The target is a predicted transcriptional regulator from Halomicrobium zhouii.

Target sequence: MGMDRLADQVEKERRDVAIFRAVIEHGPIDIASLAAETDLPEHKVRQSVRMLENDGVVEPSQQGTVPPADVEDQVAAINEGVDHLVDRVEELRSVFSEDVQD

Starting binder sequence: PFNFGFKLDSNSPDYLDDLMAALREYAGEIGEDPVDKAVADLEALRAETGGNYTVDQVYDILLDLVMDYYKQTGDSLAADELFDEIYEALTQ

Folding the sequences together gives this model.
């Protein structure tokens, strides 16, 4: 079963979302300050910020990492993605519970 | 997932050579073109700094390698895991 891999993916997404929230709340913000805000190691934050920049979820600046111009669209996309994942997990749980009769 | 069986000695005078050799060993899994670029960038870093590069400068080149891997595979978790393996190899 691939449940452990799925959980690892969710944990990775949780870290990225926590960093994105910190950028929204505190940007412009540098890596060291992000690490302090999120309680994550600096190397994990640097890695996540690079991936978020590549995906257009945050932007670099001379003063640090900043939210993108389309931040409201990015937040909406994240919320829709989370809702979708919840629905798919509920479908998975329902299949097993129906076979076991609760 | 990546399971590198190497660790680098940051006190070794051959540290950068050992890193480049390790990347070449795993080029089939990472990607030949990304590894070729990373090796060229590491050689340039050593030449430009006269061997006085920092760990952060090496990390920047390796982050570029991981991002190239991510762009080629579309797999963000695998890219995260690749970077973790590289980081662990470098911090010994």
């Amino acid at each position: 079963m691939g449940m452990d891999r799925l959980a690892d993916q969710v944990e990775k997404e949780r870290r990225d979302v926590a960093i994105f929230r910190a950028v929204i709340e505190h940007g412009p913000i540098d890596i060291a300050s992000l690490a302090a805000e999120t309680d994550l190691p600096e190397h994990k934050v640097r890695q996540s910020v690079r991936m978020l920049e590549n995906d257009g979820v945050v932007e670099p600046s001379q003063q640090g990492t900043v939210p993108p111009a389309d931040v409201e669209d990015q937040v909406a996309a994240i919320n829709e993605g989370v809702d979708h994942l919840v629905d798919r997990v509920e479908e998975l749980r329902s299949v097993f519970s129906e076979d076991v009769q609760d | 997932p990546f399971n590198f069986g190497f660790k680098l000695d940051s006190n070794s005078p051959d540290y950068l050579d050992d890193l480049m050799a390790a990347l070449r060993e795993y080029a089939g899994e990472i990607g030949e073109d990304p590894v070729d670029k990373a090796v060229a960038d590491l050689e340039a870093l050593r030449a430009e700094t006269g061997g006085n590069y920092t760990v952060d400068q090496v990390y920047d080149i390796l982050l570029d390698l991981v991002m190239d891997y991510y762009k080629q595979t579309g797999d963000s978790l695998a890219a995260d895991e690749l970077f973790d393996e590289i980081y662990e190899a470098l911090t010994q």

None of these binders has been made or tested, so every structure and binding effect is a computed prediction.

## Variant 1: Leu90Thr

With Leu90Thr, in the binder's helix 4, predicted binding is stronger than for the starting design. Neither leucine nor the smaller, more polar threonine makes steady contact with the target. Elsewhere, binder Asp60 gains a salt bridge to target Arg50, while binder Met67 loses its packing against target Asn54. Any benefit is presumably indirect. This variant becomes the running best.

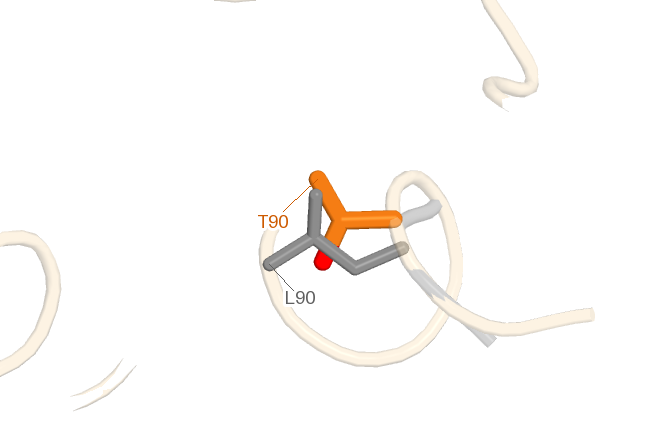
Leu90Thr, with no target residue near enough to draw; close-ups show old side chains in gray, new ones in orange and target residues in blue. Throughout, dashed lines are the polar contacts of just the one model drawn; the text follows the consensus of the predictions, so the two can differ.

## Variant 2: Lys7Arg + Val55Ile + Lys71Arg

Lys7Arg + Val55Ile + Lys71Arg is predicted to be helpful. Binder positions 7, in a loop, and 55, in helix 3, have no lasting target contact before or after. Also in helix 3, Lys71 rests against target Asn54, and arginine keeps that packing while adding a hydrogen bond. Its guanidinium group offers several donors to the asparagine, a plausible source of the gain, though the three changes are not separated. All three enter the running best.

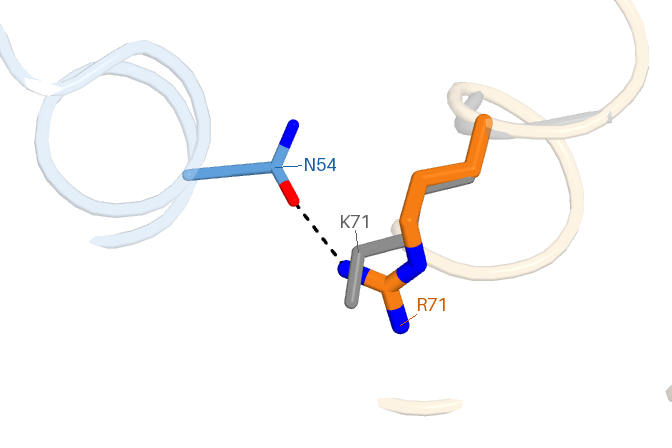
Lys71Arg beside target Asn54.

## Variant 3: Asp64Ser + Tyr70Trp + Phe83Tyr

Predicted binding is much weaker with Asp64Ser + Tyr70Trp + Phe83Tyr. In binder helix 3, Ser64 reduces a salt bridge with target Arg50 to a hydrogen bond. Trp70 packs against target Met51, Asn54 and Asp55 but lacks tyrosine's hydrogen bond to Asp55. In helix 4, Tyr83 keeps phenylalanine's contacts with target His43 and Gln47.

Binder Ser76 also loses its hold on target Gln9 and Met51, although binder Asp75 gains a salt bridge to target Arg5. The lost polar interactions may explain the drop, but no single change can be blamed. The running best stands.

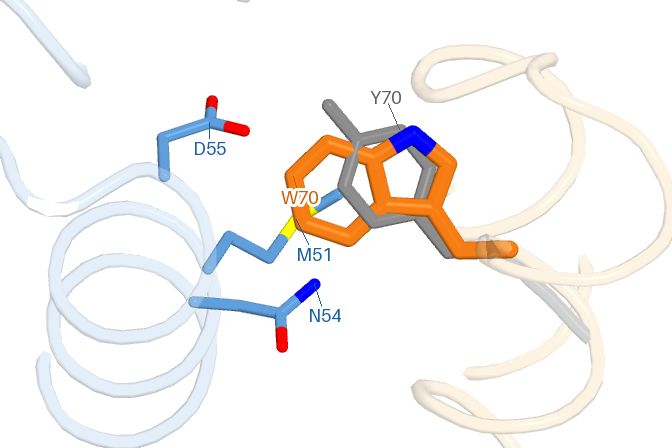
Tyr70Trp with target Met51, Asn54 and Asp55.

## Variant 4: Glu48Arg

Glu48Arg leaves predicted binding about the same. This position in binder helix 2 engages the target with neither side chain, which probably explains why even a charge reversal is tolerated. The change is not kept.

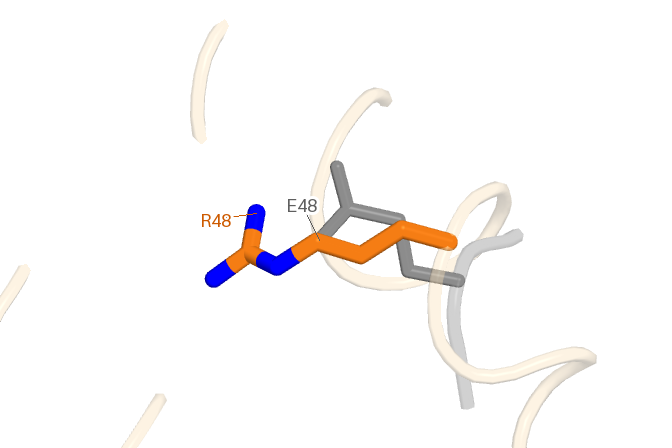
Glu48Arg, with no target residue close enough to show.

## Variant 5: Ser76Leu

Ser76Leu is predicted to be very harmful. In binder helix 4, Ser76 hydrogen-bonds to target Gln9 and fits against target Lys12 and Met51. With leucine, the model cannot place the binder reliably. Leucine is bulkier and has no hydroxyl, so it may crowd a snug, partly polar site. Serine stays.

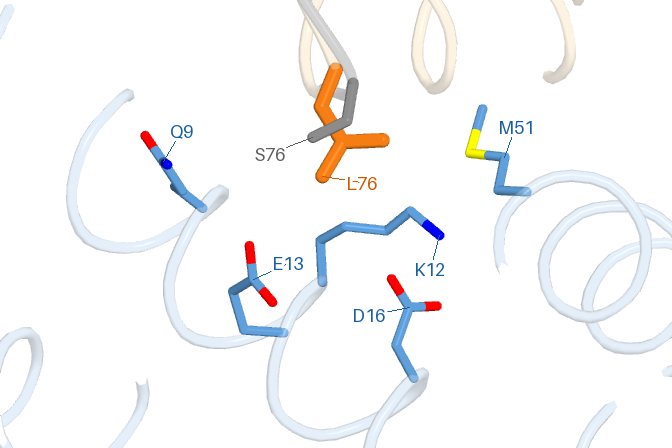
Ser76Leu among target Gln9, Lys12, Glu13, Asp16 and Met51.

## Variant 6: Leu65Met

Leu65Met is predicted to be harmless. It swaps one hydrophobic side chain for another in binder helix 3, and neither makes steady target contact. Binder Phe83 loses its packing against target His43 at no evident cost. With nothing gained, the running best keeps leucine.

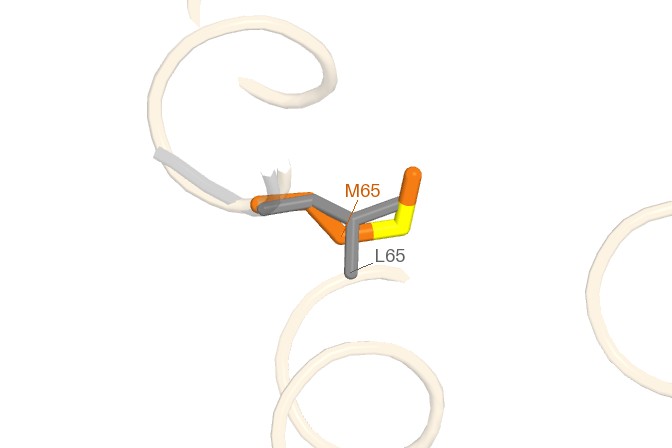
Leu65Met, with no target residue within drawing range.

## Variant 7: Ser76Met + Leu77Arg + Phe83Leu

For Ser76Met + Leu77Arg + Phe83Leu, predicted binding is far weaker. These changes in binder helix 4 leave the complex's arrangement uncertain, so only the old contacts can guide an explanation. Leu77 lies against target Arg5, Asp8, Gln9 and Lys12, where arginine would bring a positive charge near two others. Met76 again enlarges the serine beside target Gln9, and Leu83 removes the ring next to target His43 and Gln47. Any of these could contribute, and none is kept.

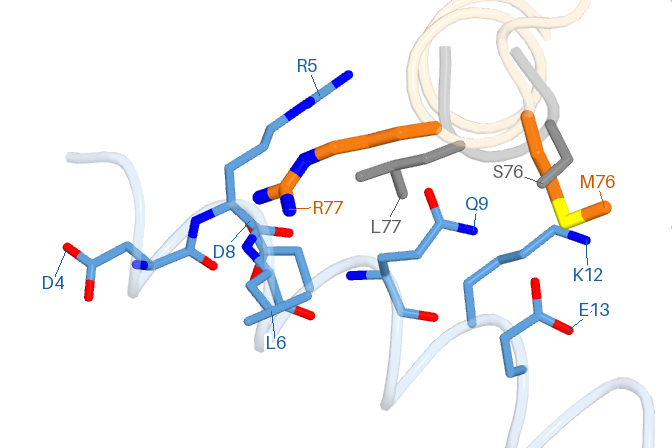
Ser76Met and Leu77Arg, laid onto the earlier design's pose, near target Arg5, Asp8, Gln9 and Lys12.

## Variant 8: Leu77Phe + Glu81Gly + Phe83Ala

Taken together, Leu77Phe + Glu81Gly + Phe83Ala is predicted to be harmless. In binder helix 4, Phe77 still covers target Arg5, Asp8 and Gln9, though not Lys12. Gly81 gives up a salt bridge to target Arg5 but also removes a negative charge near target Asp8, effects that may cancel. Ala83 retains contact with target Gln47 alone.

Binder Tyr59 now reaches target His43, and binder Asp84 hydrogen-bonds to target Gln47. Meanwhile, binder Tyr70 and Ser76 leave target Met51, and Ser76 loses its bond to target Gln9, suggesting that this bond is dispensable. The running best is unchanged.

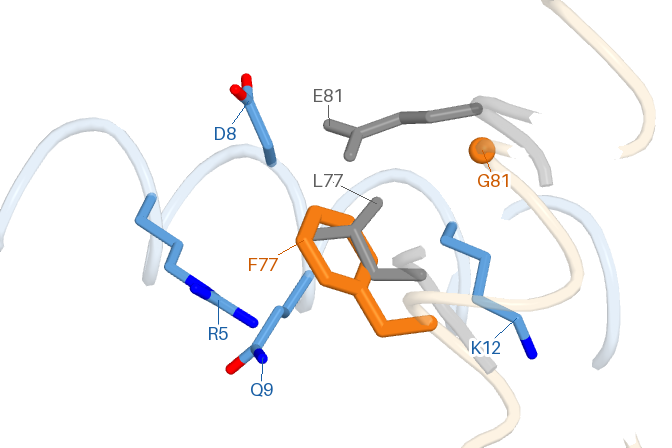
Leu77Phe and Glu81Gly with target Arg5, Asp8, Gln9 and Lys12.

## Variant 9: Leu77Arg + Tyr87Arg

Leu77Arg + Tyr87Arg makes predicted binding much weaker. No dependable binding position emerges. Both changes put positive charge into binder helix 4, replacing a leucine that packs between target Arg5 and Lys12 and a ring that rests on target His43. Such charge probably suits this basic surface poorly, but neither arginine is tried alone. Both are discarded.

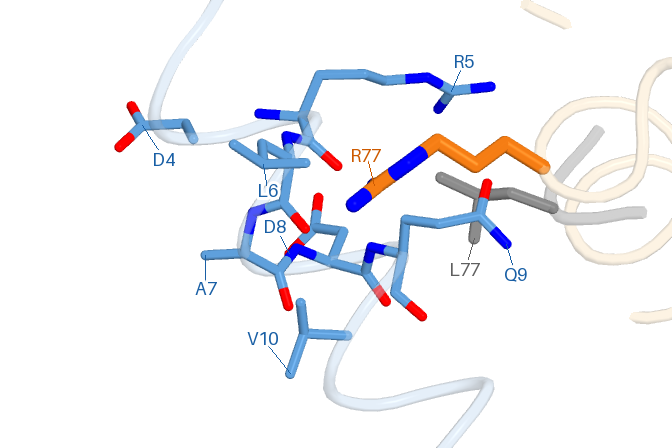
Leu77Arg, overlaid on the earlier design's pose, beside target residues Asp4 through Val10.

## Variant 10: Ala78Val + Ala79Arg

The pair Ala78Val + Ala79Arg is predicted to be strongly harmful. In binder helix 4, Ala78 only grazes target Arg5, and Ala79 just brushes target Gln47 and Met51. Val78 makes no steady contact, while Arg79 packs on target Met51 and brings its charge close to target Lys12.

Binder Tyr70 loses its contacts with target Met51 and Asp55, as binder Asp56 and Tyr59 pick up packing around target His43 and Arg46. Repulsion and added bulk may be shifting the binder. The alanines stay.

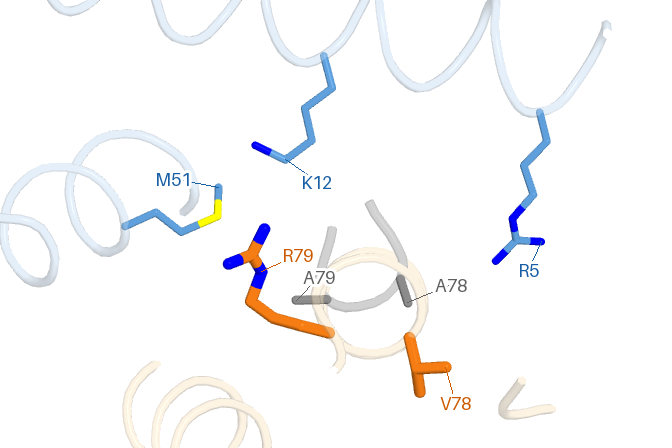
Ala78Val and Ala79Arg with target Arg5, Lys12 and Met51.

## Variant 11: Met67Tyr + Ser76Glu

Predicted binding becomes far weaker with Met67Tyr + Ser76Glu. In binder helix 3, Met67 packs against target Arg50 and Met51, whereas tyrosine sits against Met51 and Asn54. Glu76 trades serine's bond to target Gln9 for a salt bridge to target Lys12, but also approaches the negative charges of target Glu13 and Asp55.

Binder Tyr70 and Arg71 lose their hydrogen bonds to the target, while binder Asp75 pairs with target Arg5. New salt bridges apparently cannot make up for the repulsion and altered fit. Neither change is carried forward.

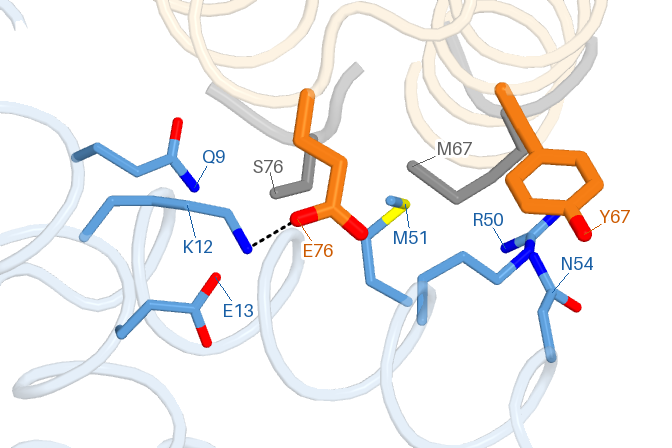
Met67Tyr and Ser76Glu with target Gln9, Lys12, Glu13, Arg50, Met51 and Asn54.

## Variant 12: Asp60Gln + Asp84Ser

Asp60Gln + Asp84Ser is predicted to be very harmful. Binder Asp60, in helix 3, pairs with target Arg50, and binder Asp84, in helix 4, pairs with target Lys44. With both charges removed, the modelled binder has no trustworthy placement. These salt bridges may anchor the two helices, though their separate worth is unknown. Both aspartates remain.

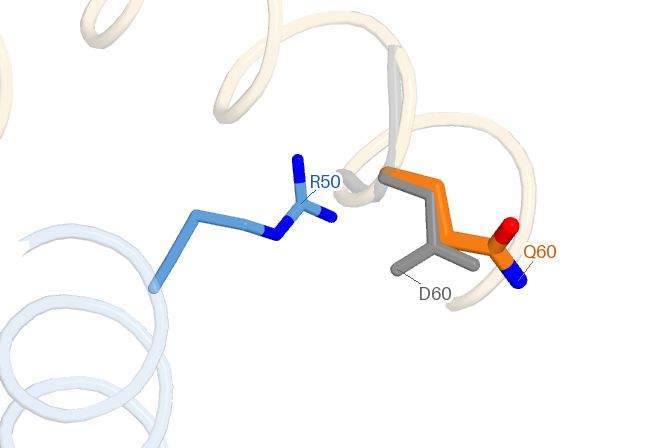
Asp60Gln, placed on the earlier design's pose, next to target Arg50.

## Variant 13: Pro34Ile + Thr91Ser

Predicted binding is stronger with Pro34Ile + Thr91Ser. Neither binder position, 34 in helix 2 or 91 in a loop, makes steady target contact before or after. Binder Tyr70 and Ser76 even lose their packing on target Met51, so the contacts do not explain the gain. Replacing proline might steady helix 2, but that is conjecture. This variant becomes the running best.

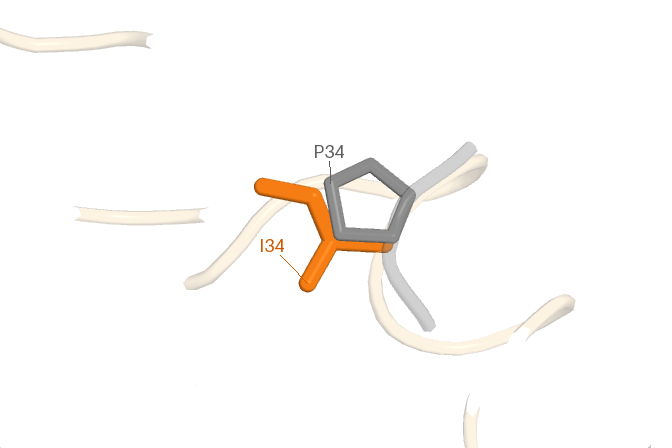
Pro34Ile, with no target residue near enough to appear.

## Variant 14: Leu63Met + Leu77Val

With Leu63Met + Leu77Val, predicted binding is much weaker. In binder helix 3, Met63 keeps leucine's contacts with target Arg46 and Arg50 but misses Gln47. In helix 4, the shorter Val77 reaches target Arg5 and Gln9 but no longer Asp8 or Lys12.

Binder Asp60 loses its salt bridge and binder Ser76 its hydrogen bond, although binder Tyr70 returns to target Met51. Thinner packing on both helices may loosen the interface. The running best keeps both leucines.

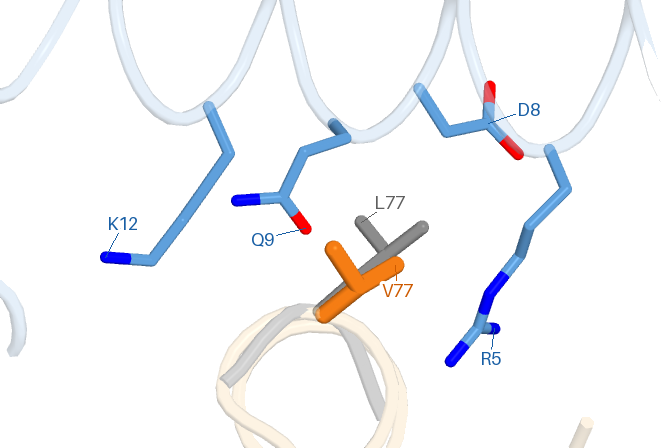
Leu77Val against target Arg5, Asp8, Gln9 and Lys12.

## Variant 15: Tyr70Met

Tyr70Met is predicted to be harmless. In binder helix 3, methionine exchanges tyrosine's hydrogen bond to target Asp55 for packing on target Met51, and binder Leu77 slips away from target Lys12. Hydrophobic contact seems able to stand in for the polar bond here. The change offers no advantage and is not kept.

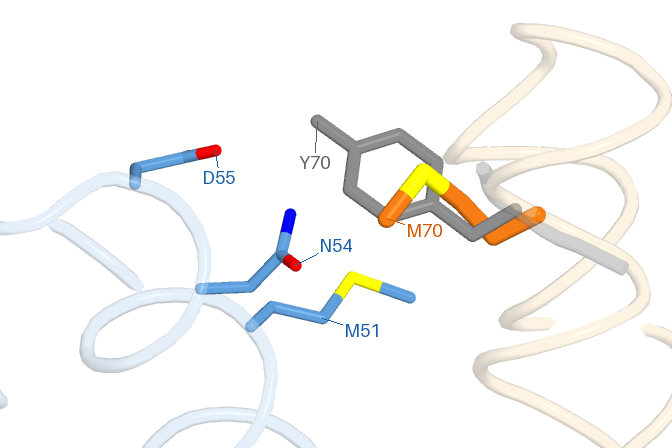
Tyr70Met with target Met51, Asn54 and Asp55.

## Variant 16: Asp60Glu + Ser76Gln

Asp60Glu + Ser76Gln leaves predicted binding far weaker. The binder's position becomes uncertain. Its Asp60 holds target Arg50 through a salt bridge and a backbone hydrogen bond, and glutamate preserves the charge but extends the reach. Gln76 can still donate hydrogen bonds, but is much larger than the serine facing target Gln9. Crowding at 76 would fit every replacement tried there, though Glu60 may contribute. Both changes are dropped.

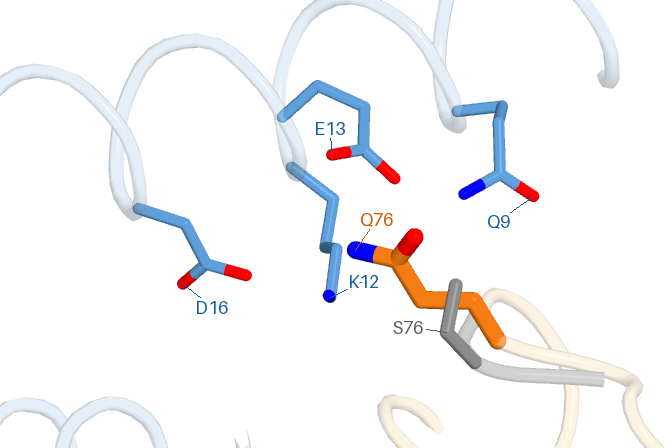
Ser76Gln, superimposed on the earlier design's pose, near target Gln9, Lys12, Glu13 and Asp16.

## Variant 17: Asp64Gln + Tyr70Phe + Phe83Gln

Asp64Gln + Tyr70Phe + Phe83Gln is predicted to be highly harmful. The binder docks differently. Its Gln64 meets target Val17 instead of pairing with Arg50, and its Phe70 leaves target Asp55 for Val57, Pro68, Asp70, Val71 and Gln74. Binder Gln83 has no steady contact.

Earlier variants tolerate losing the hydroxyl at 70 or the ring at 83, so suspicion falls on the charge at 64 or on the combined losses. The running best stands.

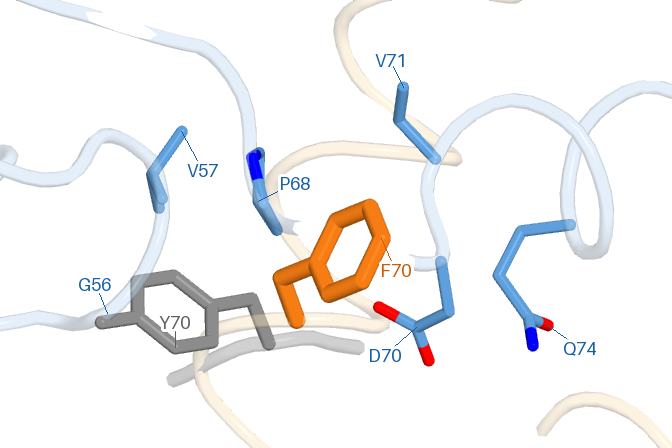
Tyr70Phe, with the old binder laid onto the new pose, near target Val57, Pro68, Asp70, Val71 and Gln74.

## Variant 18: Leu63Asn

Predicted binding is essentially unchanged by Leu63Asn. In binder helix 3, asparagine keeps leucine's packing on target Gln47 and Arg50 but loses Arg46. Binder Val66 and Tyr70 gain contacts with target Gln47 and Met51, respectively, while binder Leu77 loses target Lys12 and binder Asp80 loses its hydrogen bond to target Gln47. The polar surroundings may explain why an amide is acceptable. Leucine stays in the running best.

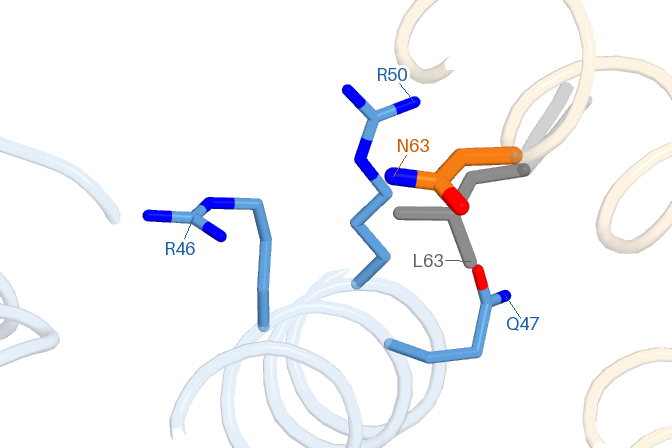
Leu63Asn with target Arg46, Gln47 and Arg50.

## Variant 19: Tyr87Asn

Tyr87Asn makes predicted binding much weaker. In binder helix 4, asparagine still touches target His43, and binder Tyr70 gains packing on target Met51, so the contacts alone do not account for the loss. Tyrosine's broad ring may cover the histidine better than a small amide can. The change is not kept.

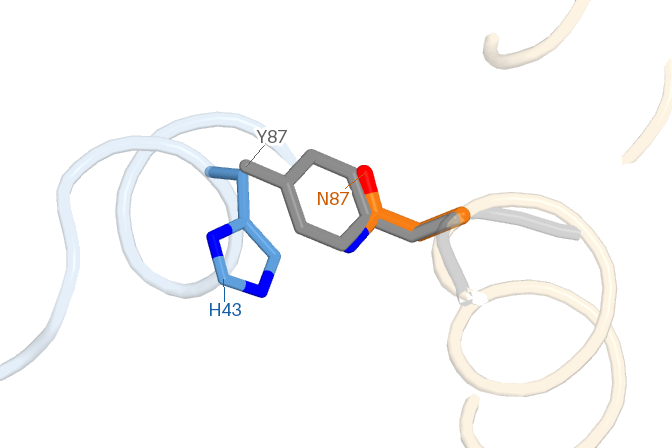
Tyr87Asn beside target His43.

## The resulting design

The best design overall is variant 13, which carries Lys7Arg + Pro34Ile + Val55Ile + Lys71Arg + Leu90Thr + Thr91Ser. Its predicted binding is far stronger than the starting design's, and its interface is modelled with confidence.

Final binder sequence: PFNFGFRLDSNSPDYLDDLMAALREYAGEIGEDIVDKAVADLEALRAETGGNYTIDQVYDILLDLVMDYYRQTGDSLAADELFDEIYEATSQ

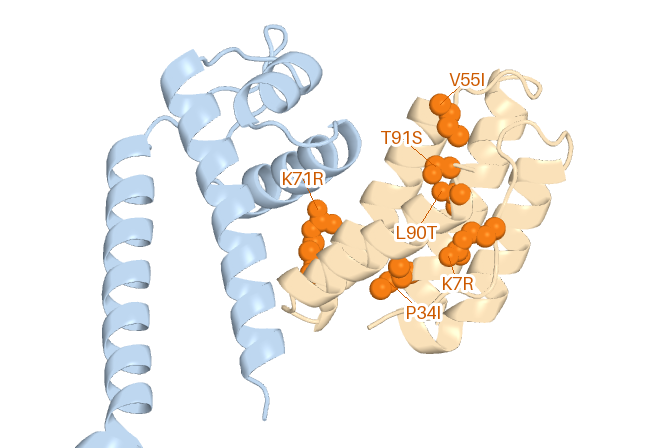
The whole final complex, with the target in pale blue, the binder in pale orange and side chains that differ from the start as orange spheres.

## What this target wants

The predictions favor acidic side chains on binder helices 3 and 4 facing the target's basic residues. Binder Asp60 and Asp64 pair with target Arg50, Asp80 with target Arg15 and Lys44, and Asp84 with target Lys44. Every variant altering 60, 64 or 84 is predicted to bind much more weakly, though always with other changes present.

Around these charges, the predictions favor a small serine at binder position 76, a sizeable hydrophobic residue at 77 and tyrosine at 87 against target His43. The best design also keeps Met67 against target Arg50, Met51 and Asn54, and uses Arg71 to hydrogen-bond to that asparagine. There is more freedom at binder positions 63 and 70, which accept asparagine and methionine respectively, and at 81 and 83, which can shrink in at least one combination.

The predictions argue against enlarging position 76, stripping away the acidic anchors, or putting arginine on the target-facing side of helix 4. Positions outside the interface are also worth varying, since five of the six retained changes make no steady contact with the target.